# Editing a minibinder against a phage tail assembly protein

Target, a phage tail assembly protein from Enterobacterales: MTRPIKRGETMIDKVRITEAMSQPGSLRGLKLFDVVQSDVDSMIKLLPRVTEPQLTEVDIITMHSYDFGLLVSAAVSFLAPPSAR

Starting minibinder: SEEEEEELYEEFLTEALRAAKRLVRTLERLHRAGASEASHDRAFSRFQRSARRVYRDYERRLAAQ

This is the structural model for those sequences.
């Protein structure tokens, strides 16, 4: 990985999913559905709000599909009930 | 009822998480093998199809209440 964003929530080398992912409000219903469907337009809106360091639209559009897939998986993991882990 | 709807929603999230975990395993395998970005894209597309199927099953069950 040349400019790696590592796998999952466990190890995003330069990026991690933050606690903002779990915050109440509109993120739960609508954004969860969009995250599960992995809609790029929705992820462009969501990821900057829940990543550290904060990703930009350009970062999201240009990142390797491997890194994008890992971020999506981490976001889904935050939304799942604890018993599902 | 609200309780039944919550149970359907939790089942949906559980299945979505399982699909996401499968995606991660596939992506890690492809990455270690030096597979192309197109190969990663195909694995991701398969995940998207699975996730849509899980969601449609959830919608169908919800409508049946």
């Amino acid at each position: 990985m040349t400019r790696p964003i590592k796998r999952g929530e466990t190890m995003i080398d330069k990026v991690r999913i933050t606690e903002a992912m779990s915050q109440p409000g509109s993120l739960r219903g609508l954004k969860l559905f969009d995250v599960v469907q992995s809609d790029v337009d929705s992820m462009i809106k969501l990821l900057p709000r829940v990543t550290e360091p904060q990703l930009t639209e350009v970062d999201i559009i240009t990142m390797h599909s491997y890194d994008f897939g890992l971020l999506v998986s981490a976001a889904v993991s935050f939304l799942a009930p604890p018993s599902a882990r | 009822s609200e309780e039944e709807e919550e149970e359907l929603y939790e089942e949906f999230l559980t299945e979505a998480l399982r699909a996401a975990k499968r995606l991660v395993r596939t992506l890690e395998r492809l990455h270690r093998a030096g597979a192309s970005e197109a190969s990663h894209d195909r694995a991701f597309s398969r995940f998207q199809r699975s996730a849509r199927r899980v969601y449609r099953d959830y919608e169908r069950r919800l409508a049946a209440q």

All structures and binding outcomes here are computational estimates, and none has been measured.

## 1. D41K

The starting design has no reliably modelled position on the target, so what does D41K, a charge reversal in its second helix, do?

Predicted affinity increases, and the variant becomes the running best. The binder now settles into place, though K41 only grazes target S65, too little to explain the gain.

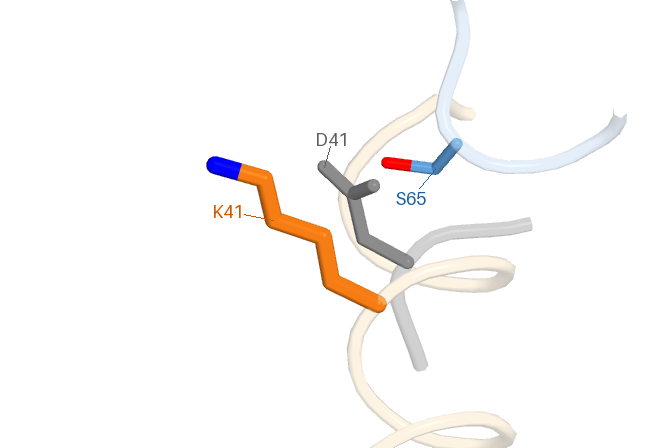
D41K beside target S65, with the old side chain gray, the new one orange and the target blue. Each close-up shows one of several predicted models, with close polar atoms joined by dashes; a bond that most other predictions lack is treated as absent in the text.

## 2. V24R+E28R+H40F

In the binder's first helix, V24 rests on target L70 and E28 skims target K6 and Y66; in the second, H40 meets target H64 and Y66. How does V24R+E28R+H40F fare?

It underperforms the running best in silico and cannot be placed reliably. A charged arginine may suit the nonpolar target L70 poorly, but no edit is isolated.

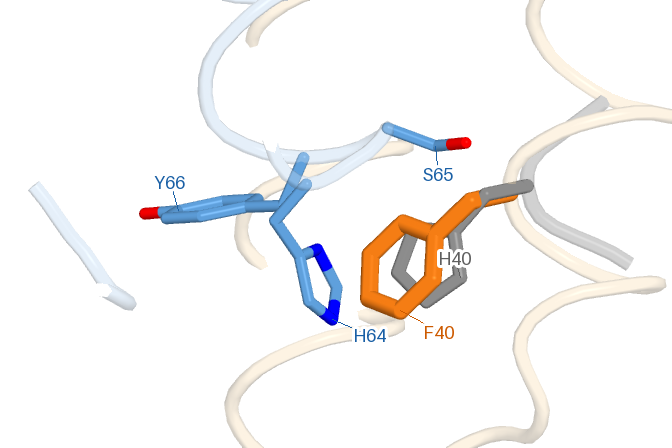
H40F with target H64, S65 and Y66.

## 3. L27Y+K41N+F47M

What follows from L27Y+K41N+F47M, given that binder L27 lies against target Y66 and G69, K41 grazes target S65, and F47 contacts target V72?

The modelled interface deteriorates sharply, leaving no dependable arrangement. Tyrosine may be too bulky where target G69 lets the helices approach closely, though either other edit could contribute.

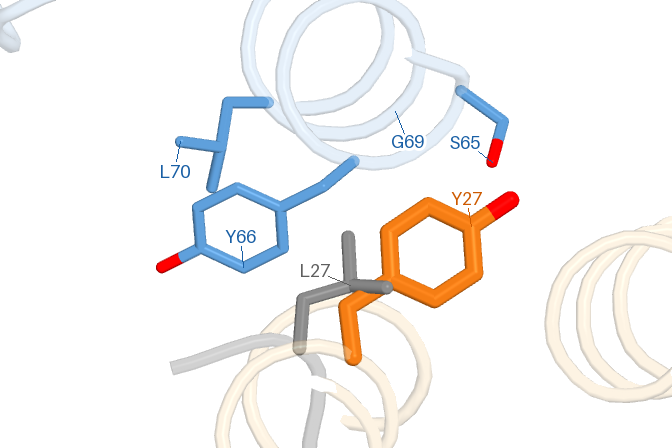
L27Y with target S65, Y66, G69 and L70.

## 4. Y9L+K21D+Q48Y

Binder Y9 leans on target R28 and L32, K21 brushes target R85, and Q48 hydrogen-bonds to the target backbone at Q37 and S38. Does Y9L+K21D+Q48Y help or hurt?

This variant is predicted to bind far worse, and its placement is uncertain. One plausible cause is that tyrosine cannot reproduce the backbone hydrogen bonds of glutamine's amide.

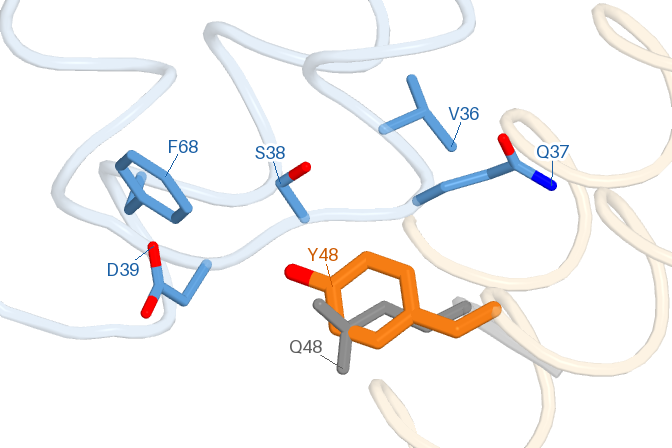
Q48Y with target V36, Q37, S38, D39 and F68.

## 5. H40F+Y55V

Along the binder's second helix, H40 meets target H64 and Y66, while Y55 just reaches target V36. What does making both nonpolar with H40F+Y55V do?

Predicted affinity decreases. No trustworthy complex emerges, so contacts cannot show which edit is responsible.

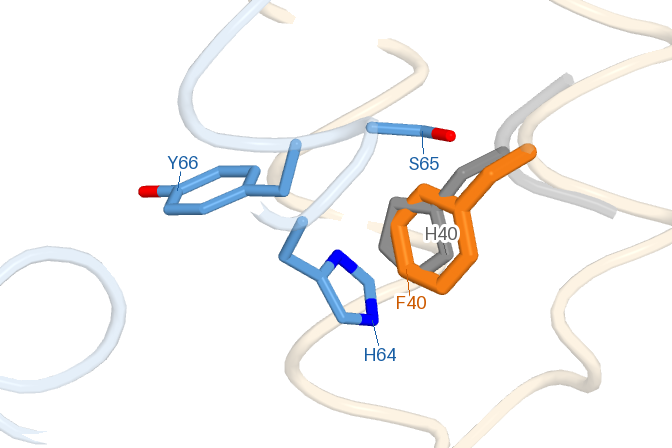
H40F beside target H64, S65 and Y66.

## 6. L13W+K21R

In the first helix, binder L13 sits against target L32, L79 and A80, and K21 brushes target R85. How does L13W+K21R compare?

It outperforms the running best in silico, and both edits carry forward. W13 covers target V76, L79, A80 and P81, while R21 still only brushes target R85. Binder E37 gains contact with target H64, and binder T14 loosens from target A84. The broad ring on a nonpolar patch may explain the gain, although it is not tested alone.

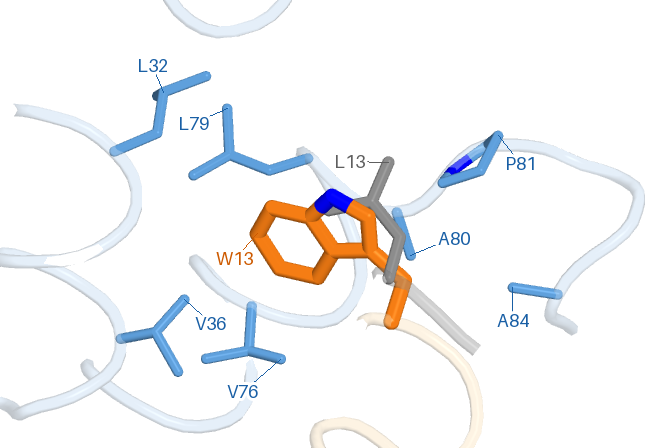
L13W with target residues including L32, V76, L79, A80 and P81.

## 7. W13L+H40Y

Binder W13 covers target V76, L79, A80 and P81, and H40 now meets target H64, S65 and Y66. What happens with W13L+H40Y?

The variant is expected to be a much weaker binder and has no settled position. Since leucine served at position 13 earlier, suspicion falls on the larger, hydroxyl-bearing Y40, or on the combination.

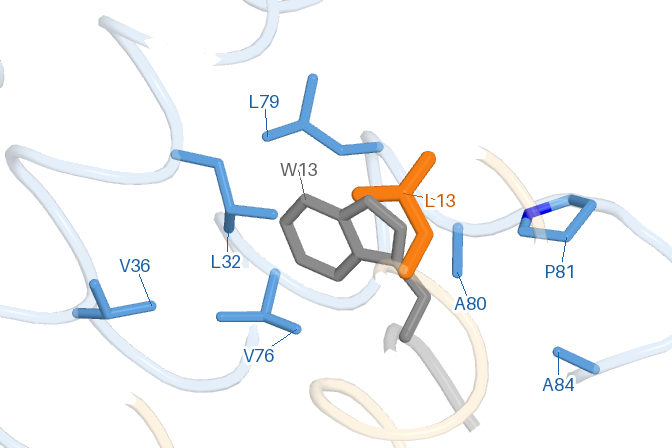
W13L with target residues including V76, L79, A80 and P81.

## 8. R49A

Binder R49, in the second helix, makes no lasting target contact. What is the effect of R49A?

Predicted affinity is essentially unchanged, and the edit is not kept. Alanine makes no lasting contact either, suggesting that this position contributes little to the interface.

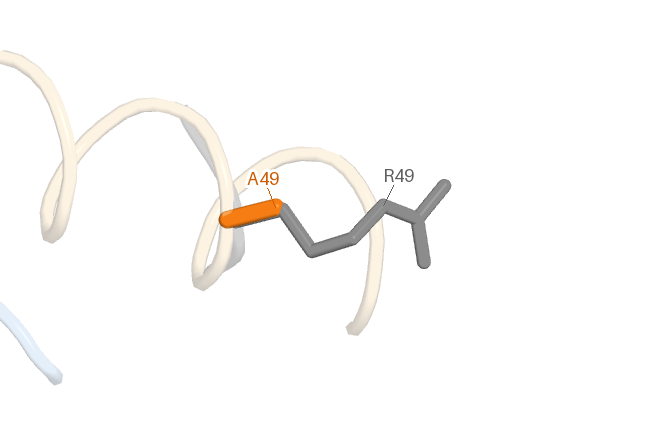
R49A, with no target residue near enough to draw.

## 9. F12V+W13V+E37H

Binder F12 contacts target V36, W13 covers the patch around target L79, and second-helix E37 hydrogen-bonds to target H64 and S65. Where does F12V+W13V+E37H lead?

It underperforms badly in silico, with no clear binding geometry. Valines offer less reach and favor helices less, and histidine may not replace glutamate's hydrogen bonds; any of these could matter.

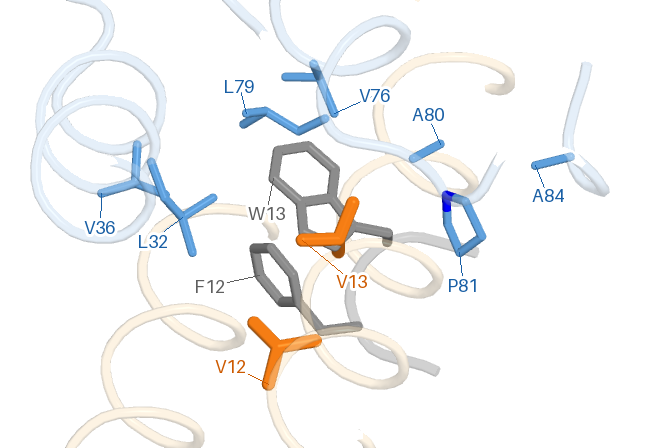
F12V+W13V with target residues including V36, V76 and L79.

## 10. F12T+T14M+K41E

How does F12T+T14M+K41E fare, when binder F12 contacts target V36, T14 skims target A84, and K41 grazes target S65?

The variant is predicted to bind worse and loses its defined placement. Threonine offers less nonpolar surface, and K41E restores the starting design's negative charge there, so either might be responsible.

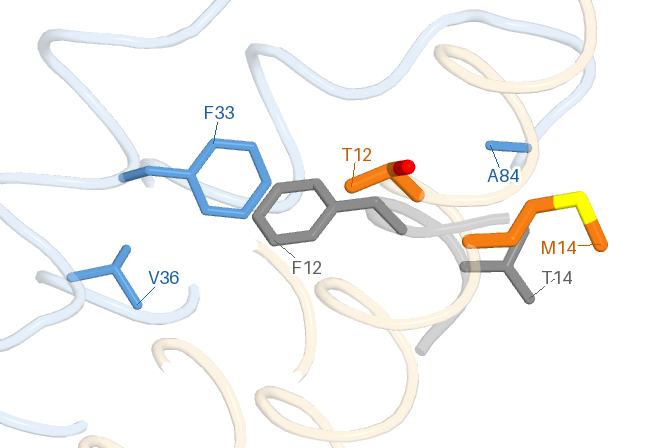
F12T+T14M with target F33, V36 and A84.

## 11. W13L+H31R+H40Y

Binder W13 covers the patch around target L79, while binder H31 and H40 meet target Y66 from different helices. What does W13L+H31R+H40Y do?

Predicted affinity decreases steeply, and the complex cannot be modelled reliably. This echoes variant 7, so the shared W13L+H40Y may suffice to explain it, leaving the effect of H31R unknown.

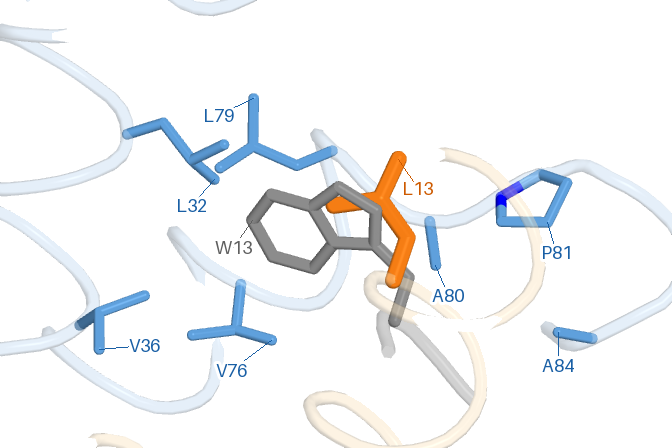
W13L among target residues including L32, V76, L79 and A80.

## 12. T14F

First-helix binder T14 skims target A84. What does the larger ring of T14F change?

The variant performs about the same in silico and is set aside. F14 also only skims target A84, and binder F12 loses its contact with target V36. Position 14 probably lies too near the rim to use extra bulk.

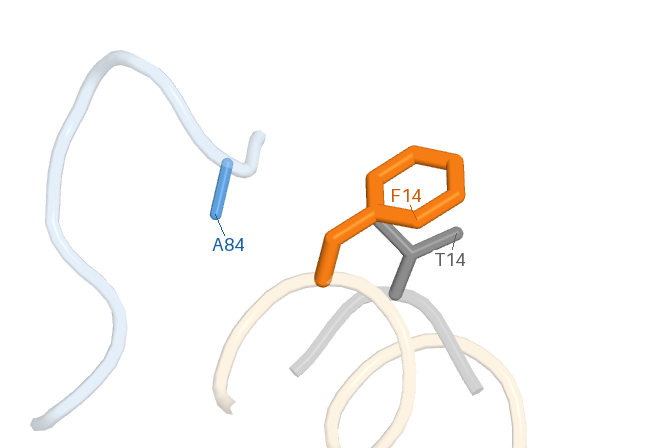
T14F beside target A84.

## 13. V24M+K41N

Binder V24 rests on target L70, and K41 grazes target S65. Does V24M+K41N help or hurt?

The modelled interface deteriorates. M24 only lightly meets target L70 and S73. New hydrogen bonds join N41 to target S65 and the binder's A20 backbone to target S73, but binder E37 loses its bonds to target H64 and the S65 backbone. Those losses and looser packing may outweigh the gains.

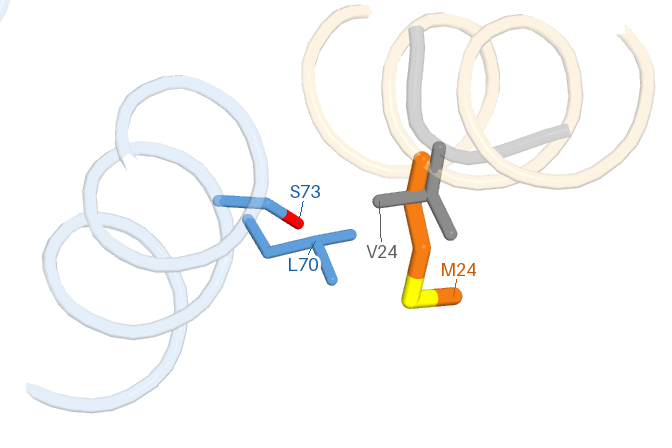
V24M with target L70 and S73.

## 14. F12L+W13L+V24A

Binder F12 contacts target V36, W13 covers the patch around target L79, and V24 rests on target L70. What happens when F12L+W13L+V24A shrinks all three?

The variant is expected to be a much stronger binder and becomes the running best. L12 keeps target V36, L13 keeps target L79, and A24 just reaches target L70 and S73. The binder's A20 backbone hydrogen-bonds to target S73, R21 settles against target R85, and L27 gains target L70. Binder E37 loses its bond to target H64, H40 its packing there, and F47 its contact with target V72.

Smaller side chains may let the first helix seat more closely, though no single edit can take the credit. Tryptophan is evidently dispensable in this setting.

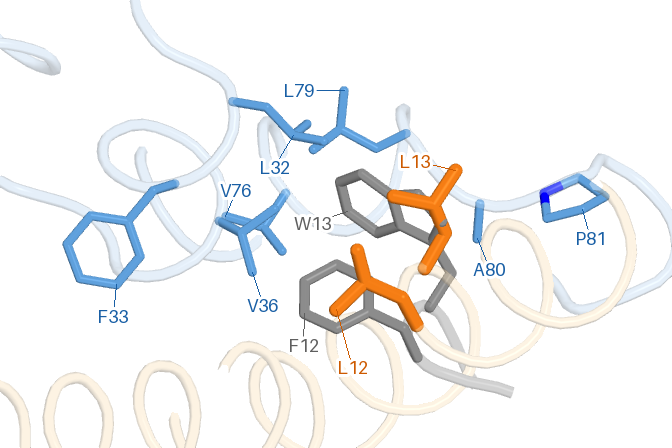
F12L+W13L with target residues including F33, V36 and L79.

## 15. E10D+L17V+A51K

Binder E10 brushes target P81, L17 nestles among target S77, A80, A84 and R85, and second-helix A51 lies against target Q37. How does E10D+L17V+A51K compare?

It is predicted to bind far worse, with no credible placement. Valine may underfill the space held by leucine, and lysine may crowd target Q37.

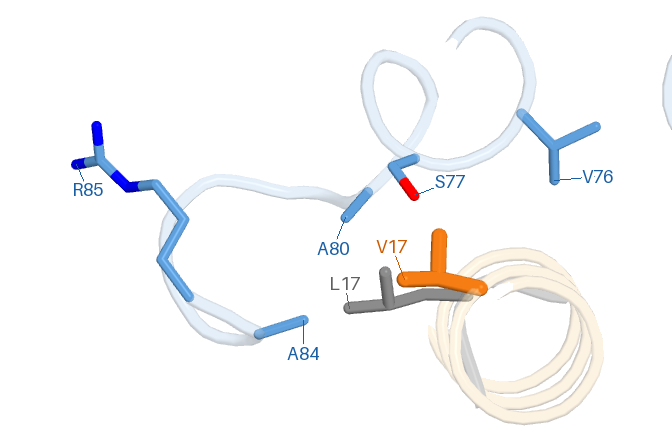
L17V with target V76, S77, A80, A84 and R85.

## 16. L23F+H40F+Y55V

First-helix binder L23 skims target G69 and S73, H40 meets target S65 and Y66, and Y55 now leans on target L32, F33 and V36. What does L23F+H40F+Y55V do?

The modelled interface improves, and all three edits are kept. F23 lies against target G69, F40 retains target S65 and Y66, and V55 meets target F33, V36 and Q37. Binder L12 shifts from target V36 to F33, Y58 also gains target F33, and F44 gains target V40, while binder R52 lets go of target F33 and Q37.

H40F+Y55V underperforms in variant 5, so the difference presumably comes from the intervening edits, from F23 filling the space over glycine, or both.

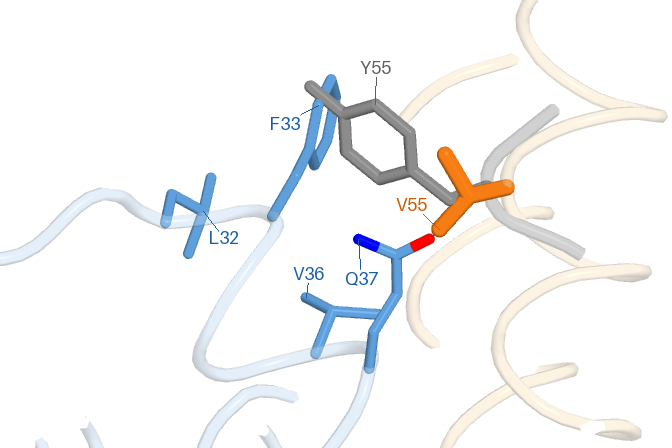
Y55V with target L32, F33, V36 and Q37.

## What this target wants from a binder

Variant 16 is the overall best and is predicted to bind far better than the start. It carries F12L+K21R+L23F+V24A+H40F+D41K+Y55V.

Final sequence: SEEEEEELYEELLTEALRAARRFARTLERLHRAGASEASFKRAFSRFQRSARRVVRDYERRLAAQ

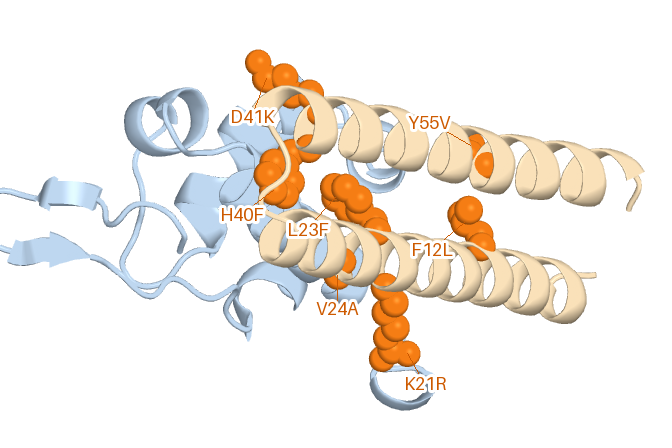
The final complex, with the target pale blue, the binder pale orange and side chains that differ from the start as orange spheres.

The predictions favor a largely nonpolar face spanning both binder helices. On the first, Y9 and L12 meet target L32 and F33, leucines at 13 and 17 cover the region around target L79 and A80, and F23, L27 and H31 line target Y66, G69 and L70. Small residues at 20 and 24 appear to suit the approach to target S73.

On the second helix, they favor aromatic F40 against target Y66, F44 against target V40, F68 and V72, compact A51 beside target Q37, and V55 and Y58 against target F33. Polar E37 and Q48 supply hydrogen bonds to target S65 and the S38 backbone, respectively. Lysine over aspartate at binder position 41 is the only predicted gain isolated to one edit.

The predictions disfavor combinations containing long side chains at binder 24 or 51, tyrosine at 27, 40 or 48, valine at 12, 13 or 17, or an acid at 41. These cautions rest mostly on grouped edits, and an edit that underperforms in one combination can belong in another.